An antibody Fv against a TIGR04076 family protein

The starting design was an antibody Fv, set against the strands and neighbouring loops of a TIGR04076 family protein from the Terrabacteria group. All structures and outcomes here were predicted by computer, and none was measured in a laboratory.

Target: MSDRSANDETELYDLRIVVDRIEGRSVCGLAVGDYFEVTESSRLRMPEGKHFCMYALAAVLPLLPAKQRRLPAGDWLEIDTEVACPDPEERLIMRIERRGMSTMRTSDLT

Starting design: VH: EVQLVESGGGLVQPGGSLRLSCAASGFNFGNYAMSWVRQAPGKGLEWVSVIINPSNTYYADSVKGRFTISRHNSKNTLYLQMNSLRAEDTAVYYCARVRSYRFVWGQGTTVTVSS VL: DIVMTQSPSFLSASVGDRVTITCRASQGLFDNYPAWYQQKPGKAPKLLIYAASRLQSGVPSRFSGSGSGTEFTLTISSLQPEDFATYYCQQSDDFSSTTFGQGTKLEIK

Computed backbone of the complex, before any changes:
Amino acid sequence: MSDRSANDETELYDLRIVVDRIEGRSVCGLAVGDYFEVTESSRLRMPEGKHFCMYALAAVLPLLPAKQRRLPAGDWLEIDTEVACPDPEERLIMRIERRGMSTMRTSDLT
Amino acid sequence: EVQLVESGGGLVQPGGSLRLSCAASGFNFGNYAMSWVRQAPGKGLEWVSVIINPSNTYYADSVKGRFTISRHNSKNTLYLQMNSLRAEDTAVYYCARVRSYRFVWGQGTTVTVSS
Amino acid sequence: DIVMTQSPSFLSASVGDRVTITCRASQGLFDNYPAWYQQKPGKAPKLLIYAASRLQSGVPSRFSGSGSGTEFTLTISSLQPEDFATYYCQQSDDFSSTTFGQGTKLEIK
């Protein structure tokens, strides 16, 4: 039965995507420290009563599935965590942080 | 060029109060988290406090309840109000700008708590 | 909070030596890898390395950093007279969770 716990499990990082700083003029309605989380298998979670900018979300979203998984050593995504919002005047910089691990049954993800 | 200049340090008696200031220039002050870090004579660096925005502040346990971090964004100034000072609060206090959890440091201001 | 433990606390070395300073995290770090600072007497700390291995602009290439998980190192490949200082590692898990190692004083032999 040892193969059930090892071979039937997928480990995913819990992520927090947080506004680190705004280098230009704030136009997106976000402030430093605003965040959302991705936990378990792709569950996006917002703090109660808070919002996140769609353009900022779109900039980071393509990276999140990869960041939930351990990547090969030397992959730039293992080290670099910063993502800029696409608005060139705002220069809003987010960090993708790995906050912990969730263990899921692989069969529940298919 | 980023510049951070601390002021307001001095000699104070135990139980007294002191307010430190940090004048910031060379960056959009209101759009960065700001921190205080202290260093007792001959000792290492100790994080003291951070202000992300006026309603989002955090403190080291050693100063919680006695110190208050604040900022005035239109004046580009960071503050640390220190109350109920103790001898162990004697240190050089550095203002720091936080960028991807890295610090850009000011020159420091010295606080001495002694009878 | 994550505790950062530096070793050694004191290091005596000669100009030209290769020096390694180690910082151990109390639990494994995922991707918020430490920064390294140099501090000379009477001066503020100066950033050398960030994200464990990235060299800050203007810092000489004799400085390098490495590590992952719980163990991180700062290496000076050939000591220069201006490198005698105290070195600190620093980890932040978020805005509110910043900790420093206790420091390594590097002295001339």

Antibody residues are marked heavy or light and numbered sequentially along each chain; unmarked residues belong to the target. Heavy CDR1 lay along Arg21 to Gly24, while heavy CDR3 reached Asp20, Arg21, Glu23, Glu82, Arg95 and Glu97. The light chain covered Arg98 to Gly100 and also touched Asp80 and Val32. Each mutant was compared with the working design, meaning the best one so far.

The first mutant had glutamine in place of heavy Ser100, leucine in place of light Asp31 and methionine in place of light Asn32. Computed binding fell sharply, and the antibody could not be placed reliably. The serine had hydrogen-bonded to Asp20, Arg21 and Glu82, the aspartate to the Arg98 backbone, and the asparagine to Arg95. Leucine and methionine side chains are poor substitutes for such polar groups, though no single mutation could be blamed.

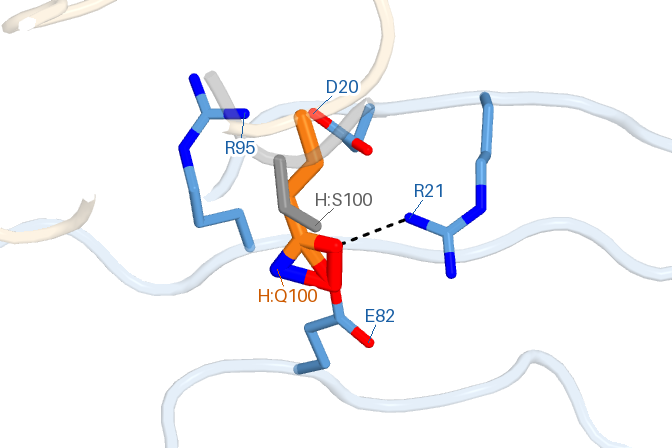
Glutamine (orange) in place of heavy Ser100 (gray), with target Asp20, Arg21, Glu82 and Arg95 (blue). Throughout, dashed lines are the polar contacts of just the one model drawn; the discussion ignores those that don't recur across predictions.

Glutamate in place of heavy Tyr101 sent computed binding far down, leaving no dependable pose. The tyrosine had rested against Arg95 and Glu97 and hydrogen-bonded to the latter. Glutamate probably brought repulsion from Glu97 while giving up the ring's packing.

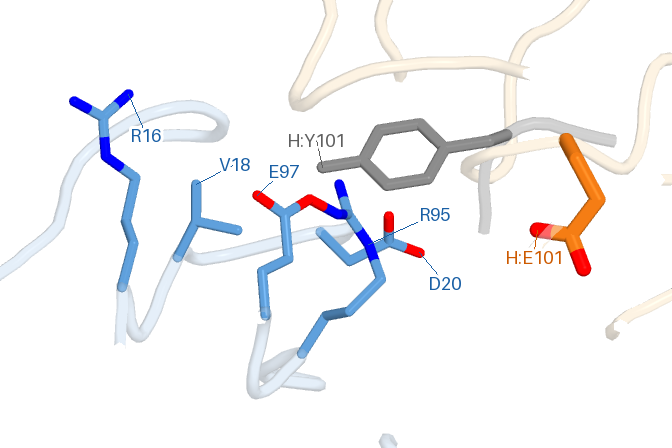
Glutamate in place of heavy Tyr101, near Arg16, Arg95 and Glu97.

With aspartate in place of heavy Arg99 and histidine in place of light Asn32, computed binding dropped steeply and the pose became uncertain. The arginine had lain against the like-charged Arg21 while forming a salt bridge with Glu23. Reversing its charge may have traded one repulsion for another, but the Arg95 partner on the light chain had changed too.

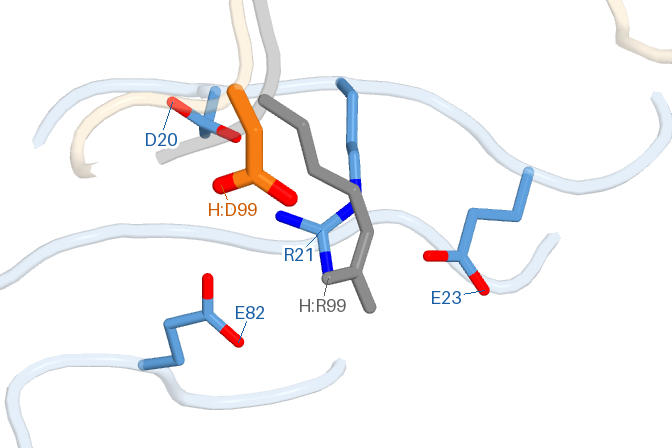
Aspartate in place of heavy Arg99, overlaid on the earlier pose near Arg21 and Glu23.

Next came tyrosine in place of both light Asn32 and light Arg54, with alanine in place of light Phe95. Computed binding went down a long way, with no convincing pose. The original residues had supplied, respectively, a hydrogen bond to Arg95, a salt bridge to Asp80, and packing against Asp20 and Val32. Their separate costs were unknown.

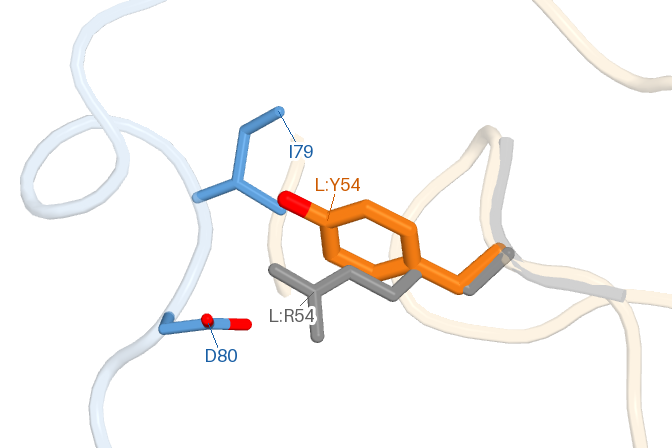
Tyrosine in place of light Arg54, overlaid on the earlier pose near Ile79 and Asp80.

Glutamine in place of both heavy Arg99 and heavy Tyr101 raised computed binding, and this became the working design. Heavy Gln99 still lay against Arg21, without the charge repulsion or the Glu23 salt bridge. Heavy Gln101 kept contact with Arg95 but lost Glu97. Elsewhere, light Asp94 gained a salt bridge to Arg16, and heavy Arg102 lost one to Glu82. Relief beside Arg21 was a plausible cause, which this pair alone could not establish.

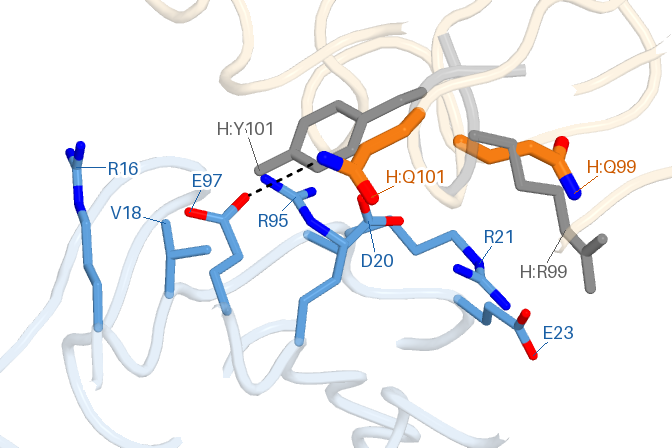
Glutamine in place of heavy Arg99 and heavy Tyr101, near Arg21, Glu23, Arg95 and Glu97.

Valine in place of heavy Asn31 lowered computed binding greatly, and no trustworthy pose emerged. The asparagine had hydrogen-bonded to the backbone of Ile22 and Gly24, alongside a main-chain bond to Ile22. Valine has no amide, so it presumably could not hold this exposed backbone.

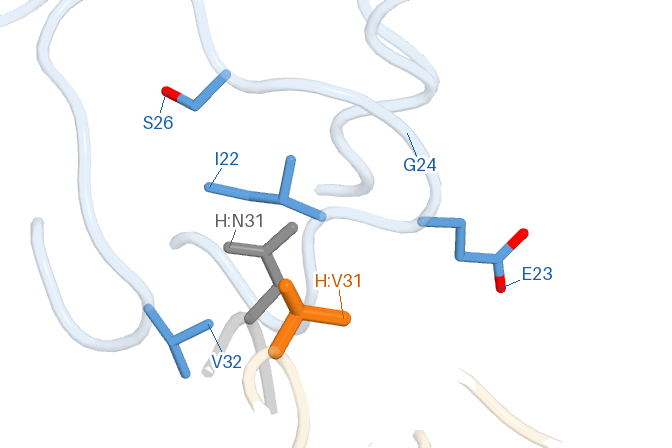
Valine in place of heavy Asn31, near Ile22, Glu23 and Gly24.

When alanine stood in place of heavy Tyr32, computed binding went down. The ring had packed against Arg21, whereas alanine only grazed Val32. Heavy Asn31 also lost hydrogen bonds to Ile22 and Gly24, suggesting that the ring helped position its neighbour.

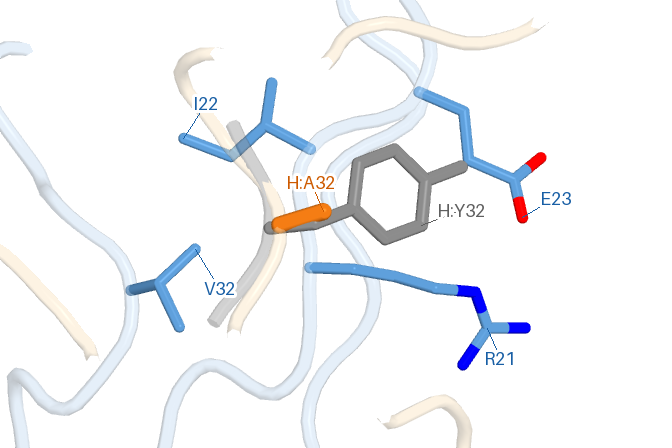
Alanine in place of heavy Tyr32, near Arg21, Glu23 and Val32.

Arginine in place of heavy Ser100, with asparagine in place of light Phe30, brought a large fall in computed binding. The arginine formed salt bridges with Asp80 and Glu82, but approached the positive Arg95 and gave up the bonds to Asp20 and Arg21. The asparagine touched only Arg98, where the ring had also covered Tyr13, Arg99 and Gly100. Either mutation could have contributed, and new salt bridges evidently did not guarantee a gain.

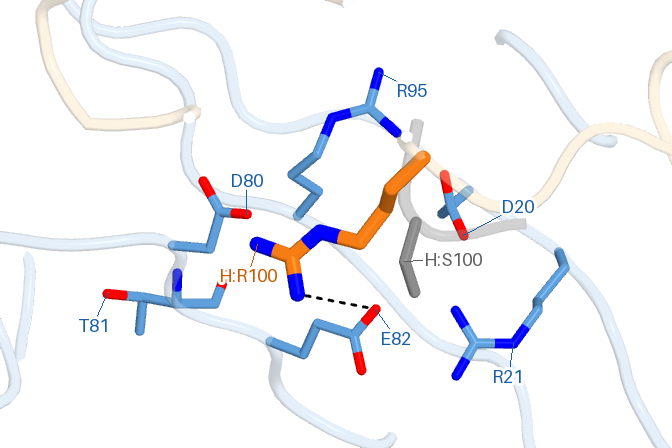
Arginine in place of heavy Ser100, near Asp80, Glu82 and Arg95.

Tryptophan in place of light Phe30 and serine in place of light Asp31 left computed binding about level, so neither was kept. The larger ring extended its coverage to Met101. Serine preserved the bond to the Arg98 backbone but lacked the salt bridges that aspartate now made with Lys67 and Arg98. The effects may have cancelled, or both been small.

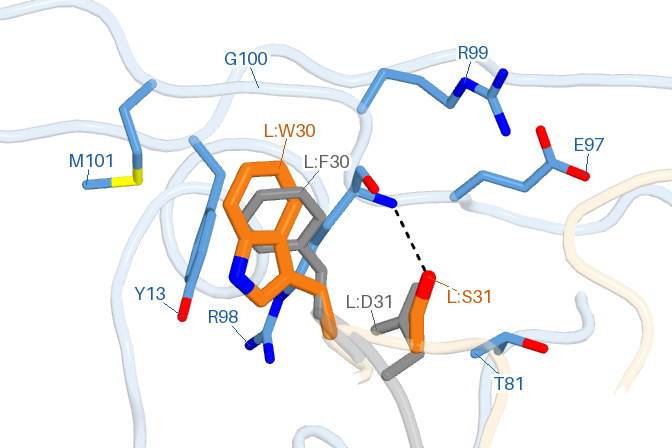
Tryptophan in place of light Phe30 and serine in place of light Asp31, near Tyr13, Arg98 and Met101.

Another mutant carried glutamate in place of heavy Asn31 and lysine in place of light Asp31. Computed binding plunged, and the pose was left in doubt. Glutamate cannot donate the hydrogen bonds an amide can, and lysine would face Lys67 and Arg98 with the same charge. Either might explain the loss.

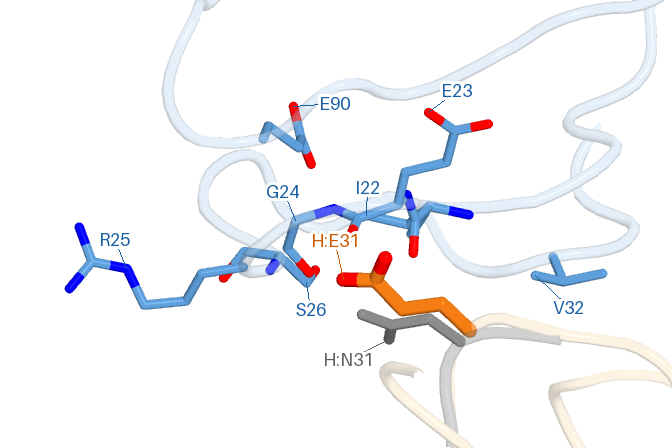
Glutamate in place of heavy Asn31, overlaid on the earlier pose near Ile22, Glu23 and Gly24.

With tyrosine back in place of heavy Gln101, computed binding went up, giving a new working design. The ring packed on Arg95 and recovered the hydrogen bond to Glu97, apparently outweighing salt bridges lost by light Asp93 and light Asp94. Only heavy Gln99 now differed from the start, so the earlier gain could be credited to that mutation.

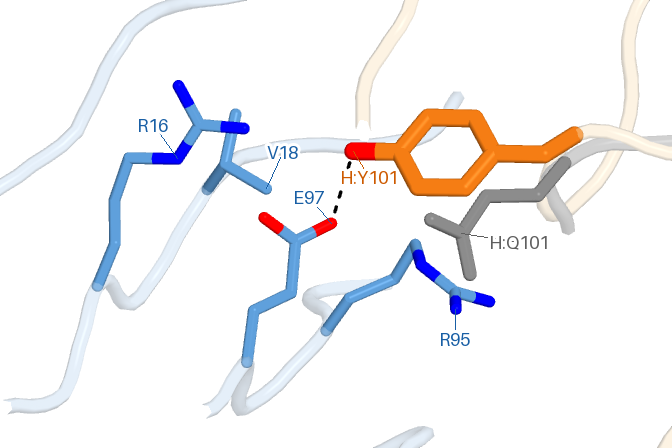
Tyrosine in place of heavy Gln101, near Arg16, Arg95 and Glu97.

Valine in place of heavy Ile52, leucine in place of light Phe30 and tryptophan in place of light Phe95 together lifted computed binding, and all were carried forward. Valine kept the Val32 contact, leucine touched just Gly100, and tryptophan lay across Val32 and Gly33. Light Tyr33 and light Ala51 gained contacts with Asp80, and light Asp93 regained its salt bridge to Arg99. The light chain may have settled more favorably, but the credit could not be divided.

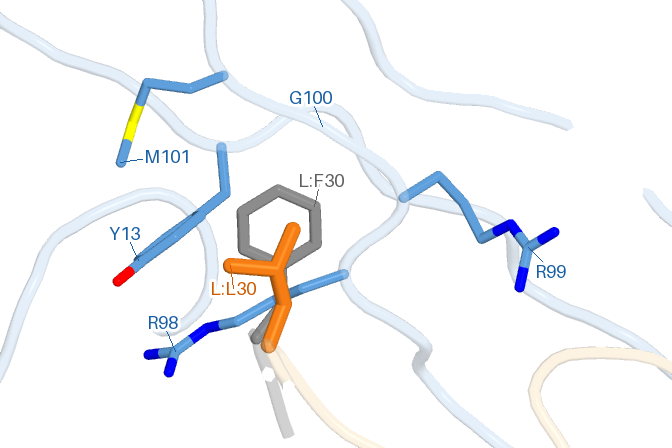
Leucine in place of light Phe30, near Tyr13, Arg98 and Gly100.

Glutamate in place of heavy Ser100 drove computed binding steeply down. The main-chain bond to Asp20 survived and a bond to Thr81 appeared, but the serine's bonds to Arg21 and Glu82 vanished, and the new carboxylate pressed against Glu82. Every larger residue tried here had accompanied a large fall, which suggested a tight polar site, although only this mutation was made alone.

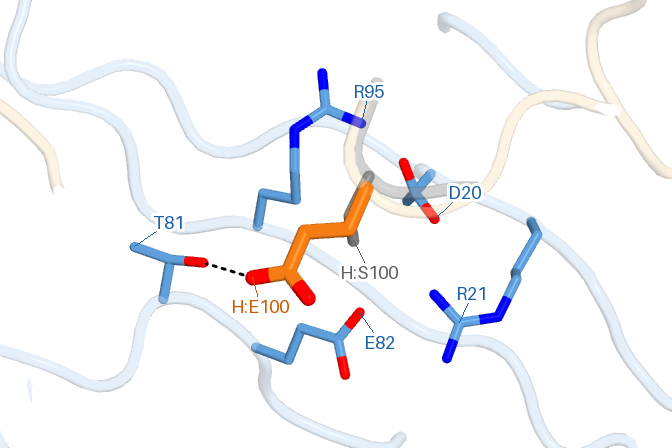
Glutamate in place of heavy Ser100, near Arg21, Thr81 and Glu82.

Computed binding declined with methionine in place of light Trp95. The flexible side chain left Val32 and Gly33 and merely brushed Arg95. A broad, rigid ring seemed better suited to the surface that a glycine leaves open.

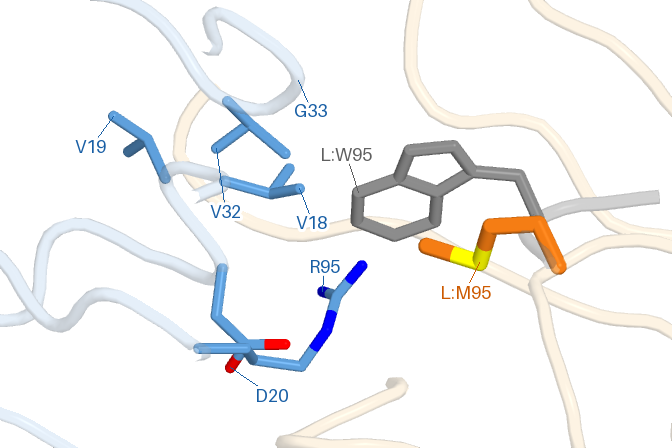
Methionine in place of light Trp95, near Val32, Gly33 and Arg95.

Isoleucine in place of heavy Val52, tyrosine in place of light Leu30 and phenylalanine in place of light Trp95 took computed binding down. Isoleucine still met Val32, phenylalanine exchanged Gly33 for Asp20, and tyrosine spread over Tyr13 and Arg98 to Gly100. Meanwhile heavy Asn53 lost a bond to Val32, and light Asn32 and light Tyr33 lost contacts with Asp80 and Ile79. Wider coverage at one spot may have cost fit elsewhere.

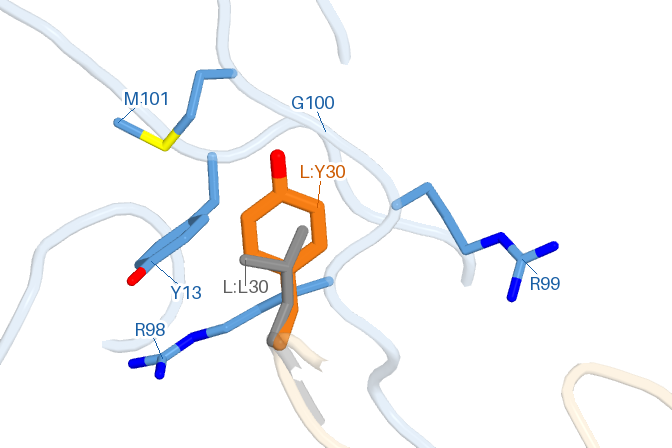
Tyrosine in place of light Leu30, near Tyr13, Arg98, Arg99 and Gly100.

Aspartate in place of heavy Asn28, tryptophan in place of light Leu30 and alanine in place of light Arg54 cut computed binding severely, and the antibody shifted. Aspartate lost the asparagine's bonds to the Glu23 and Gly24 backbone, and alanine no longer reached Ile79. Tryptophan added contacts with Tyr13 and Arg98. Since it had been tolerated earlier, the other mutations were the likelier causes, though the surroundings now differed.

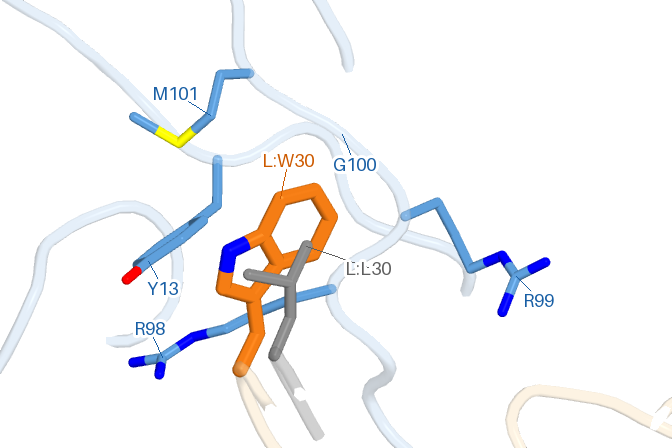
Tryptophan in place of light Leu30, near Tyr13, Arg98 and Gly100.

Serine in place of heavy Tyr101 reduced computed binding. The tyrosine had linked Arg16 and Glu97 by hydrogen bonds while resting on Arg95, and serine made no lasting contact. A hydroxyl was apparently insufficient without the ring's reach and surface.

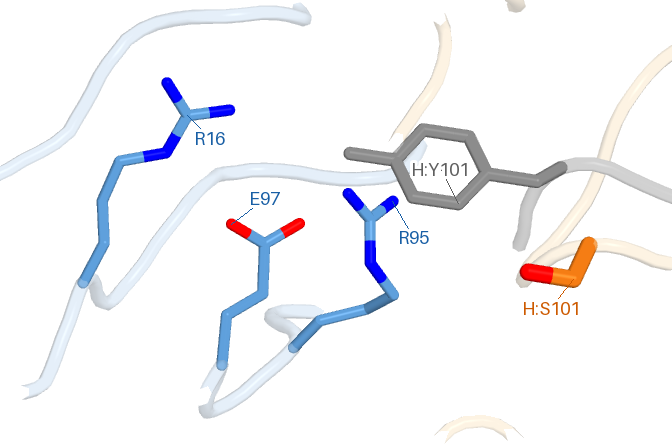
Serine in place of heavy Tyr101, near Arg16, Arg95 and Glu97.

The best design overall had valine in place of heavy Ile52, glutamine in place of heavy Arg99, leucine in place of light Phe30 and tryptophan in place of light Phe95. Its computed binding was far above the start, with moderate confidence in the predicted interface.

Final design: VH: EVQLVESGGGLVQPGGSLRLSCAASGFNFGNYAMSWVRQAPGKGLEWVSVIVNPSNTYYADSVKGRFTISRHNSKNTLYLQMNSLRAEDTAVYYCARVQSYRFVWGQGTTVTVSS VL: DIVMTQSPSFLSASVGDRVTITCRASQGLLDNYPAWYQQKPGKAPKLLIYAASRLQSGVPSRFSGSGSGTEFTLTISSLQPEDFATYYCQQSDDWSSTTFGQGTKLEIK

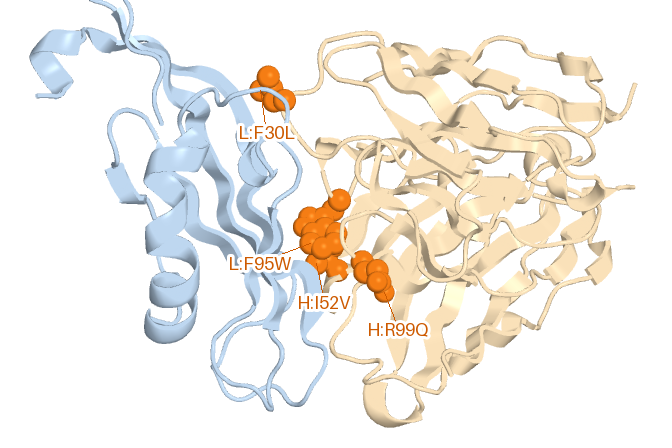
The final complex, with the target pale blue, the antibody pale orange and the changed side chains as orange spheres.

The predictions favored a polar core: asparagine at heavy 31 for the Ile22 to Gly24 backbone, neutral glutamine at heavy 99 beside Arg21, and a small serine at heavy 100 among Asp20, Arg21 and Glu82. Around it they favored rings, with tyrosine at heavy 32 against Arg21, tyrosine at heavy 101 across Arg95 and Glu97, and tryptophan at light 95 over Val32 and Gly33. Support for heavy Asn28, heavy Val52, light Leu30 and light Arg54 came only from combined mutations, and light 31 tolerated serine as well as aspartate in one pairing. The changes to avoid, by these predictions, were removing hydrogen-bond donors from the target's exposed backbone, enlarging heavy 100, shrinking those rings, and placing like charges beside Arg21, Glu82 or Glu97.